The target was a dual OB domain-containing protein from Enterobacterales.

Target sequence: MGKKAFVCLSKSKKPGGYCIAGKLYSSSDGAIGEWVRPLNKSGSICDQDCVYEDHTYAKTIDIIEAEFLKHTPQNFQTENHLIDSTKYWKKIGEYPFNYKDVLKLCDHPTTLWSNNHHSKGGKLDQVTSKEAANYKESLYFIYVDKVIFYTSRWQAEPIKVRGEFTYNNATYNLRVTDIAWINYFEKQAPGVYHENGRFVTVSLALDLHTSDTGTYHYKILAEVM

Starting minibinder sequence: MSEAALRFARAALEHLEEIAREVTDSKNPFERDELRDEFGMAEIKARARLEELIESGDADALR

Structure prediction before any mutation:
């Protein structure tokens, strides 16, 4: 493998660390390539993996250069790549953060892995493990006209955040794992919050969840930019 | 509070209590997490609908 640059489009919480993902970036002409999901040997990214030499941390919209060891696809997460954890990541720029330029980073899927399954608290937020085995991608970056955040707290537990949006005439209500939004809503009263015009990263999670009706993978709202 | 709003509030509380009992009875941590999401969404919806019913009752009282 070797050095590759990518535009960071997601930094979200997952068990064991972070999920970081982005699209390959050509330093020579600014061309945008395929998705990449950098991973350490534990299957996530920790602070030590995504720290720059100046002791700041990788964030969304950074153009990041990292050292990759090999392509490590796992089921429908075909974008997974093992990093060399002994090397610092390098910030080589920031992608222009405005509607016109960020729109160029968007994917155009017909659906977000739709197969008409949902959890009791969600909308179109699940796929069966059987159908998921046929998918060849686990990340989409899209623009949505509105995101409605629903926030709730069970007793003294941390805030739970769901995000609802419409894409191609289908309504999704997904668990939000975007760290910045979770931290923000931890400080707010539980309720309903409206955001207009947002770019979002959606992810299909590898973890399986079994219920009385089947075994499922969840769709996750990983970033709301 | 109007009669309609009181009837709705009682039904909503019964529904929320049922979900809460399911959370308590579940032995699966993932199922409990989903049930807590269901409770949160049901609570939000019930609160919004009750506010609508109270507002329409207040508007009728002003006539």
């Amino acid at each position: 493998m070797g050095k590759k640059a990518f535009v960071c489009l997601s930094k979200s919480k997952k068990p064991g660390g972070y999920c970081i993902a982005g699209k390959l970036y050509s330093s020579s002409d600014g061309a945008i390539g395929e998705w990449v999901r950098p991973l350490n040997k534990s299957g996530s990214i920790c602070d030590q993996d995504c720290v720059y030499e100046d002791h700041t941390y990788a964030k969304t919209i950074d153009i990041i250069e990292a050292e990759f060891l090999k392509h490590t696809p796992q089921n429908f997460q075909t974008e997974n790549h093992l990093i060399d954890s002994t090397k610092y990541w390098k910030k080589i720029g920031e992608y222009p953060f405005n509607y016109k330029d960020v729109l160029k980073l968007c994917d155009h899927p017909t659906t977000l892995w739709s197969n008409n399954h949902h959890s009791k608290g969600g909308k179109l937020d699940q796929v069966t493990s059987k159908e998921a085995a046929n998918y060849k991608e686990s990340l989409y970056f899209i623009y949505v006209d509105k995101v409605i955040f629903y926030t709730s707290r069970w007793q003294a537990e941390p805030i739970k955040v769901r995000g609802e949006f419409t894409y191609n005439n289908a309504t999704y209500n997904l668990r939000v794992t975007d760290i910045a939004w979770i931290n923000y809503f931890e400080k707010q009263a539980p309720g309903v919050y409206h955001e207009n015009g947002r770019f979002v990263t959606v992810s299909l999670a590898l973890d399986l969840h079994t219920s009385d009706t089947g075994t499922y993978h969840y769709k996750i709202l990983a970033e709301v930019m | 509070m109007s009669e309609a709003a009181l009837r709705f509030a009682r039904a909503a509380l019964e529904h929320l209590e049922e979900i809460a009992r399911e959370v308590t009875d579940s032995k699966n941590p993932f199922e409990r997490d989903e049930l807590r999401d269901e409770f949160g969404m049901a609570e939000i919806k019930a609160r919004a609908r009750l506010e609508e019913l109270i507002e329409s009752g207040d508007a009728d009282a002003l006539r």

All structures and binding effects described here were predicted by computation, and none is an experimental observation.

## Candidate 1

The starting design was the first template, and received D33→K/R36→M in helix 2. The binder's D33 had formed salt bridges with the target's K160 and R175, while R36 lay against target W154 and paired with E157. The model suggested that the mutations greatly hindered recognition. No reliable binding pose emerged, plausibly because a lysine now faced two positive residues and methionine could not pair with glutamate. The template was kept.

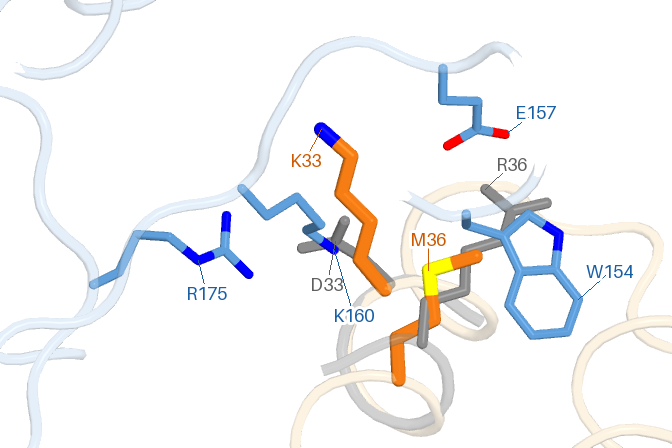
D33→K/R36→M laid onto the template's pose, with old side chains gray, new ones orange, and target W154, E157, K160 and R175 blue. In every panel, a dashed line is a polar contact in that particular model; the description keeps to bonds found in a majority of the models.

## Candidate 2

V23→F/D37→T changed a helix 1 valine touching the target's W154 and a helix 2 aspartate bridging its K160, R162 and R175. Predicted binding fell sharply, and the template stayed. The binder could not be placed with confidence. Removing the charge from that basic cluster was a likely cause, although the bulkier phenylalanine may have contributed.

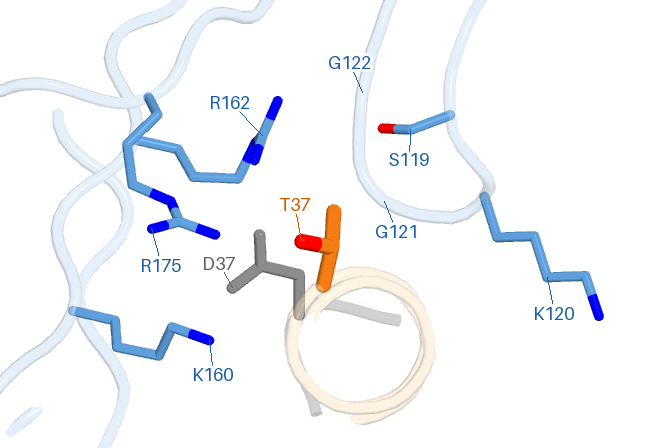
D37→T laid onto the template's pose, near target K160, R162 and R175.

## Candidate 3

D33→N/D37→E altered both aspartates facing the target's basic cluster. Modelled binding deteriorated badly, and neither mutation was kept. The complex had no dependable geometry. Asparagine removed one charge and glutamate extended the other by a methylene group, so either charge or reach could have mattered.

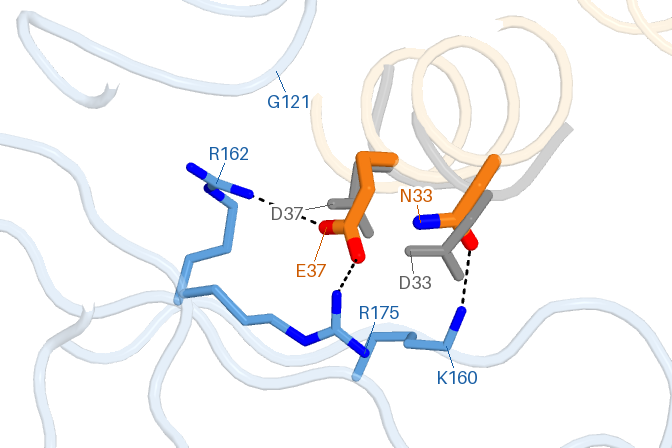
D33→N/D37→E with target G121, K160, R162 and R175.

## Candidate 4

D37→Y/I44→L replaced the bridging aspartate and a helix 2 isoleucine that rested on the target's Y150. The predicted consequence was much worse binding, so the template stood. No convincing pose was found. A large neutral ring probably substituted poorly for a compact carboxylate, while the leucine's effect could not be separated.

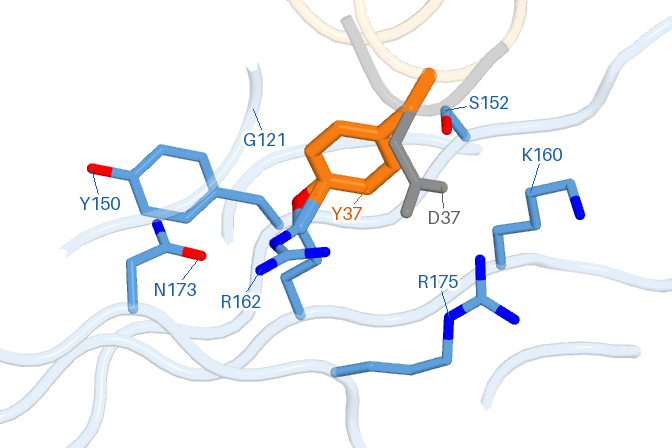
D37→Y with target Y150, K160, R162 and R175.

## Candidate 5

N28→Q/D37→A lengthened a loop residue that grazed the target's T210 and cut the bridging aspartate back to a methyl group. The pair was expected to weaken binding severely and was dropped. The binder's placement was uncertain. Since alanine was unlikely to crowd anything, lost salt bridges offered the simplest explanation.

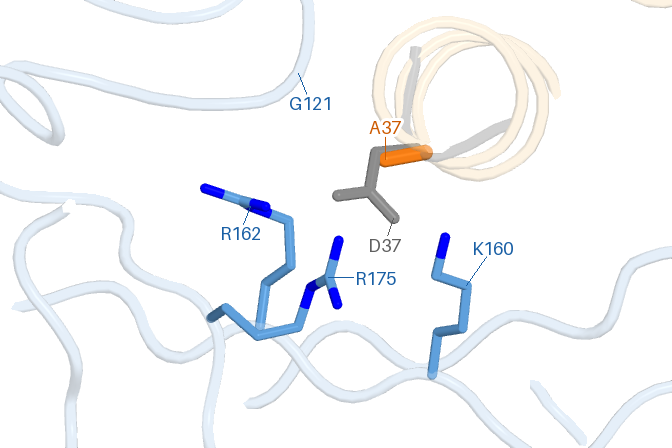
D37→A laid onto the template's pose, near target G121, K160, R162 and R175.

## Candidate 6

E38→L/M41→Q changed two helix 2 residues. E38 had leaned on the target's K120, and M41 on its G121, Y150 and R162. In predicted binding, this was an improvement, and the candidate became the template.

L38 kept the K120 contact. Q41 still met Y150 and R162, and added hydrogen bonds to target N173 and the G121 backbone. The binder's E31 and E34 also settled against K120, with E31 forming a salt bridge. Glutamine probably satisfied polar groups that methionine could not, and leucine may have suited the lysine's hydrocarbon stem, but neither mutation was tested alone.

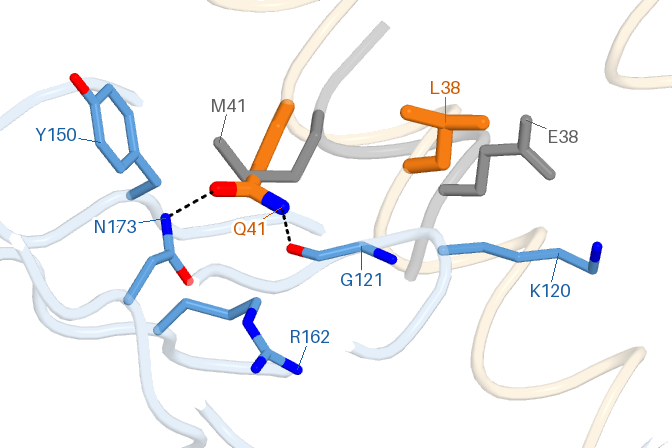
E38→L/M41→Q with target K120, G121, Y150, R162 and N173.

## Candidate 7

V23→I/E34→L enlarged the valine beside the target's W154 and replaced a helix 2 glutamate hydrogen-bonded to its Q126, Y218 and K120 backbone. The model suggested essentially unchanged recognition, and the template was retained.

I23 still touched W154, and L34 lay against target S119 and Y218 without the hydrogen bonds. The binder's E22 gained a salt bridge to K120 and its F30 reached Y218, while E31 and Q41 lost some packing. These gains and losses may have cancelled.

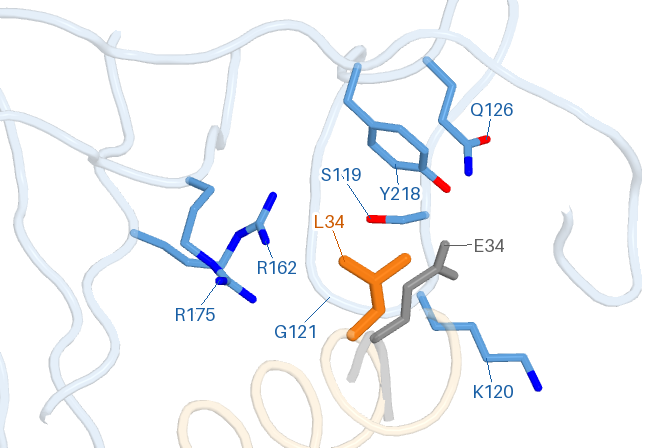
E34→L with target S119, K120, Q126 and Y218.

## Candidate 8

Q41→D/K45→M replaced two helix 2 residues touching the target's Y150, including the glutamine bonded to its G121 and N173. Computed binding dropped steeply, and the candidate was set aside. No trustworthy pose remained. Aspartate is shorter than glutamine and lacks its hydrogen-bond donor, which may explain the loss, though M45 could have shared responsibility.

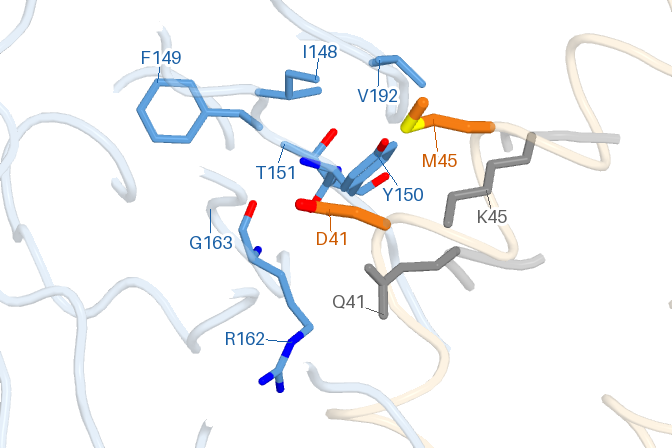
Q41→D/K45→M laid onto the template's pose, near target Y150, R162 and V192.

## Candidate 9

E31→R/E34→A removed two acids from helix 2. E31 had paired with the target's K120 while lying near its like-charged D212, and E34 had bonded to target Q126, Y218 and the K120 backbone. Predicted binding deteriorated greatly, leaving the template in place.

The model settled on no clear arrangement. Any relief of repulsion from D212 was apparently outweighed. Because candidate 7 had tolerated leucine at position 34, suspicion fell on the charge reversal beside K120, or on alanine being too small to preserve packing.

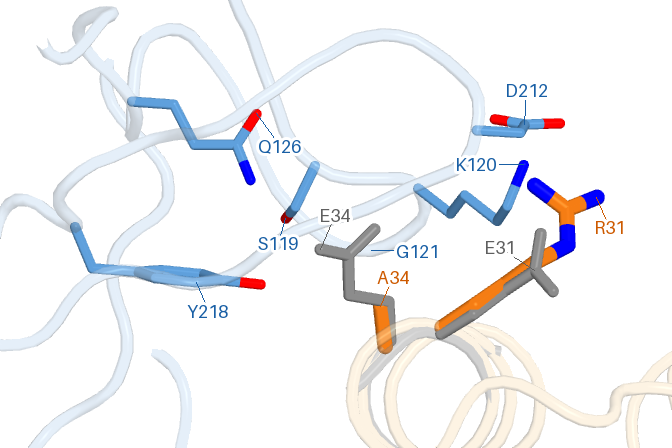
E31→R/E34→A laid onto the template's pose, near target K120, Q126, D212 and Y218.

## Candidate 10

N28→T/G40→T changed the loop asparagine, which in this template hydrogen-bonded to the target's T210 backbone, and a helix 2 glycine that brushed target S152. The modelled consequence was far poorer binding, and both were discarded. No pose was secure enough to interpret. The loop bond may have been lost, or the branched threonine at position 40 may have crowded a close approach.

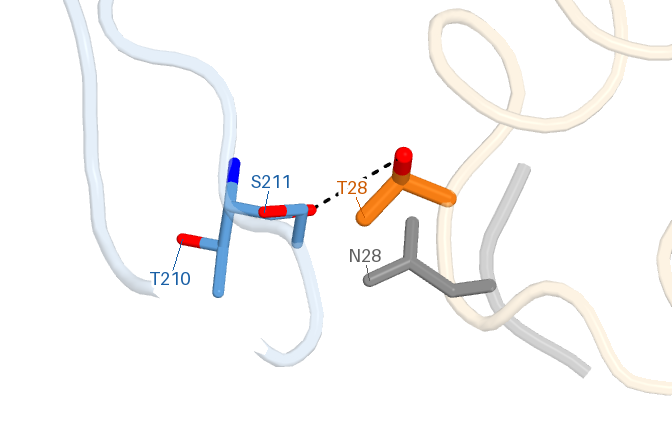
N28→T with target T210 and S211.

## Candidate 11

L35→I/D37→Q altered a helix 2 leucine lying on the target's K120 and the aspartate, here paired with target R162 and R175. The mutations were expected to weaken binding greatly and were not adopted. The bound geometry was unresolved. An amide could offer hydrogen bonds but no countercharge to the arginines, a likely cost whatever isoleucine contributed.

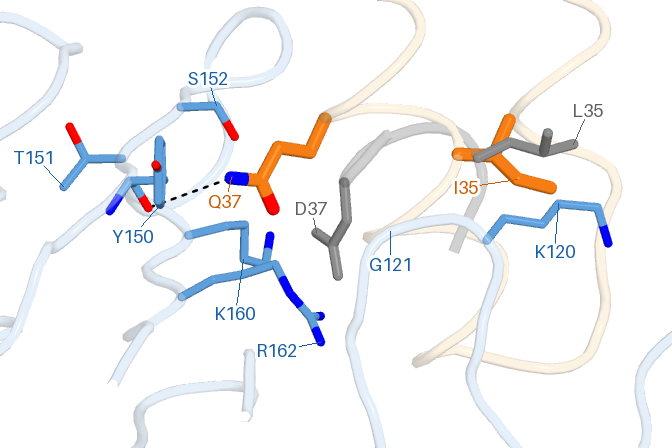
L35→I/D37→Q with target K120, Y150, K160 and R162.

## Candidate 12

F30→K/L35→E put charges at two hydrophobic helix 2 positions, which had touched the target's H209 and K120, respectively. In predicted binding, this was a long step backward, and the template remained. No credible complex formed. Both sites may have needed nonpolar contact, even though a glutamate could in principle have paired with K120.

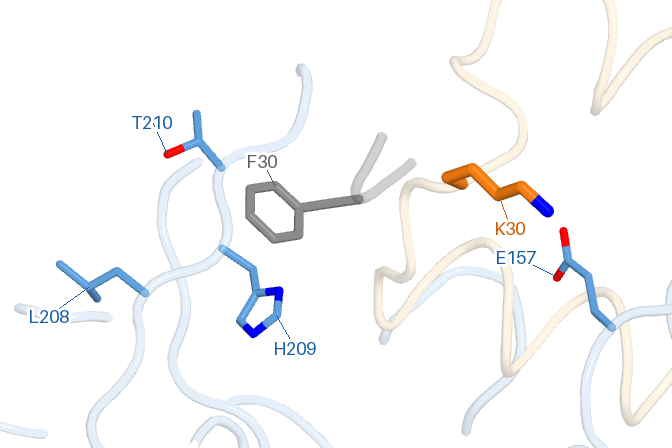
F30→K laid onto the template's pose, near target E157, L208, H209 and T210.

## Candidate 13

D33→P/R36→I replaced the binder's partner for target K160 and R175, and its partner for W154 and E157. The model suggested severely hindered recognition, so the template was unchanged. It gave no reliable pose. Neither new side chain could form a salt bridge, and proline may also have distorted helix 2.

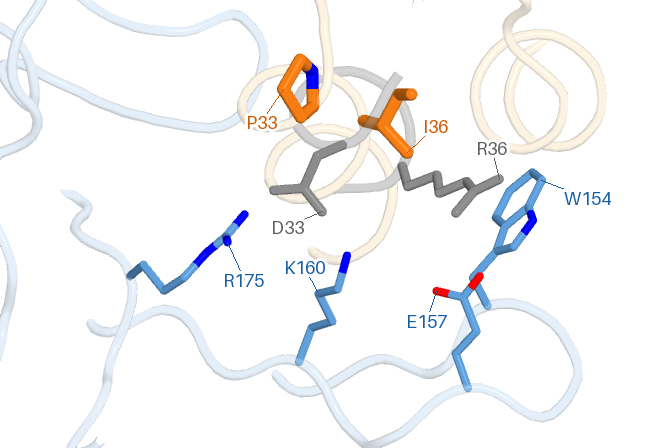
D33→P/R36→I laid onto the template's pose, near target W154, E157, K160 and R175.

## Candidate 14

F30→Y/R36→K added a hydroxyl to the ring against the target's H209 and exchanged the basic residue beside its W154 and E157. Predicted binding rose substantially, and this candidate became the template.

Y30 stayed against H209. K36 preserved the W154 contact and the E157 salt bridge, and also touched target K160. Elsewhere, the binder's E34 lost its bond to target Q126, while Q41 and K45 lost contact with R162 and Y150, respectively. The slimmer lysine may have fitted better, but the contacts did not explain so large a gain or show which mutation supplied it.

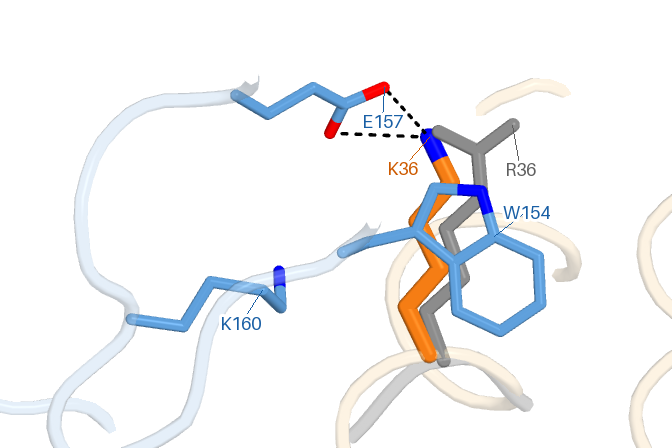
R36→K with target W154, E157 and K160.

## Candidate 15

V23→I/F39→Y enlarged residues in helices 1 and 2 that both rested on the target's W154. Modelled binding deteriorated, and the template was kept.

Both new residues still touched W154, but the binder's E31 lost its salt bridge to target K120, and Q41 its hydrogen bond to N173. Extra bulk around the tryptophan may have shifted the binder. I23 had been tolerated in candidate 7, which hinted at the tyrosine without isolating it.

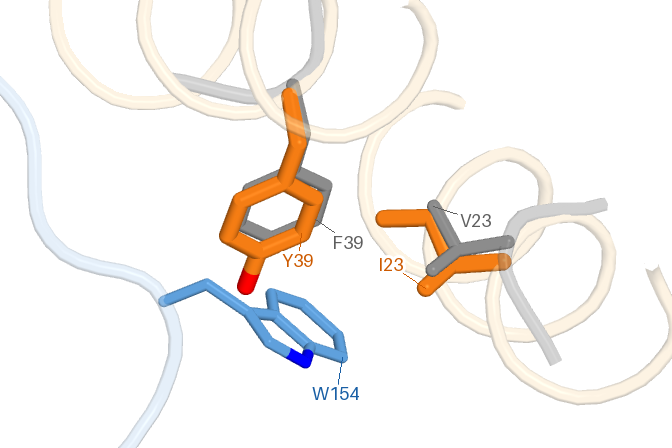
V23→I/F39→Y with target W154.

## Candidate 16

D37→N/G40→H neutralized the aspartate bridging the target's K160, R162 and R175, and added a ring where glycine had skimmed target S152. The predicted consequence was much weaker binding, and neither mutation was carried forward. The binder had no well-defined placement. Asparagine nearly matches aspartate in shape, suggesting that charge mattered, although crowding by histidine was also plausible.

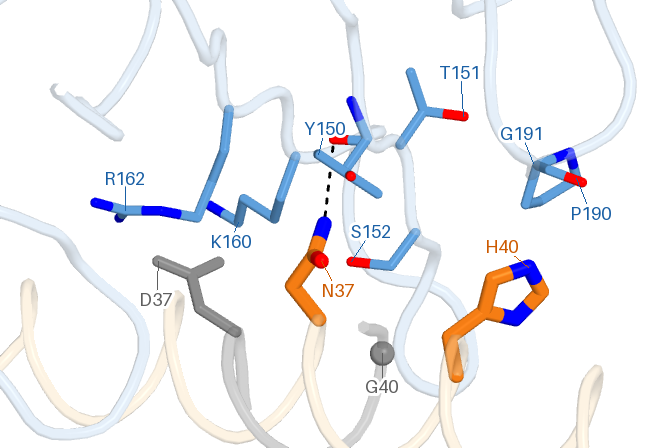
D37→N/G40→H with target Y150, S152, K160 and R162.

## The final design

The best design was candidate 14, which carried F30→Y/R36→K/E38→L/M41→Q. It was predicted to bind far better than the starting design, with a confidently modelled interface.

Final sequence: MSEAALRFARAALEHLEEIAREVTDSKNPYERDELKDLFGQAEIKARARLEELIESGDADALR

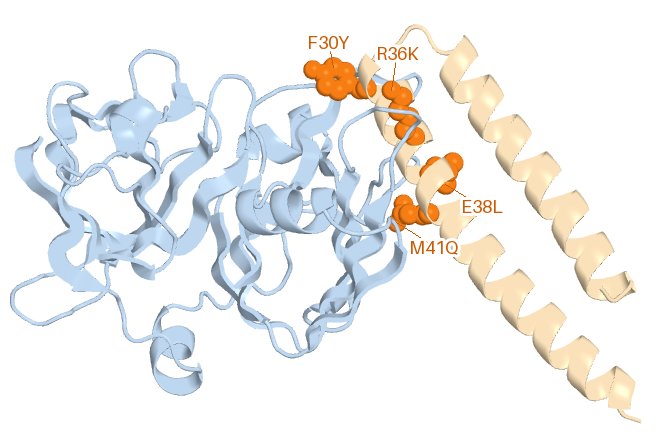
The final complex, with the target pale blue, the binder pale orange, and side chains that differ from the start as orange spheres.

## What the target wanted

The predictions favored a helix presenting short acidic side chains, D33 and D37, to the target's K160, R162 and R175. Every candidate that changed either fared far worse, including one with glutamate at position 37, although each carried two mutations. Binder position 36 appeared to need a positive charge for target E157 and a hydrocarbon stem for W154, and lysine supplied both in the best design.

Around these charges, the favored binder placed V23 and F39 on the target's W154, an aromatic ring at position 30 on H209, and I44 on Y150, G191 and V192. It surrounded target K120 with the nonpolar L35 and L38 and the acidic E31. Its Q41 hydrogen-bonded to target G121 and N173, and its N28 to T210, while position 34 accepted either glutamate or leucine.

Within the limits of paired mutations, the predictions argued against removing or reversing the salt-bridging charges, placing charges at binder positions 30 and 35, enlarging G40, or adding bulk around the target's W154. They favored keeping the charged core and refining the packing and hydrogen bonds around it.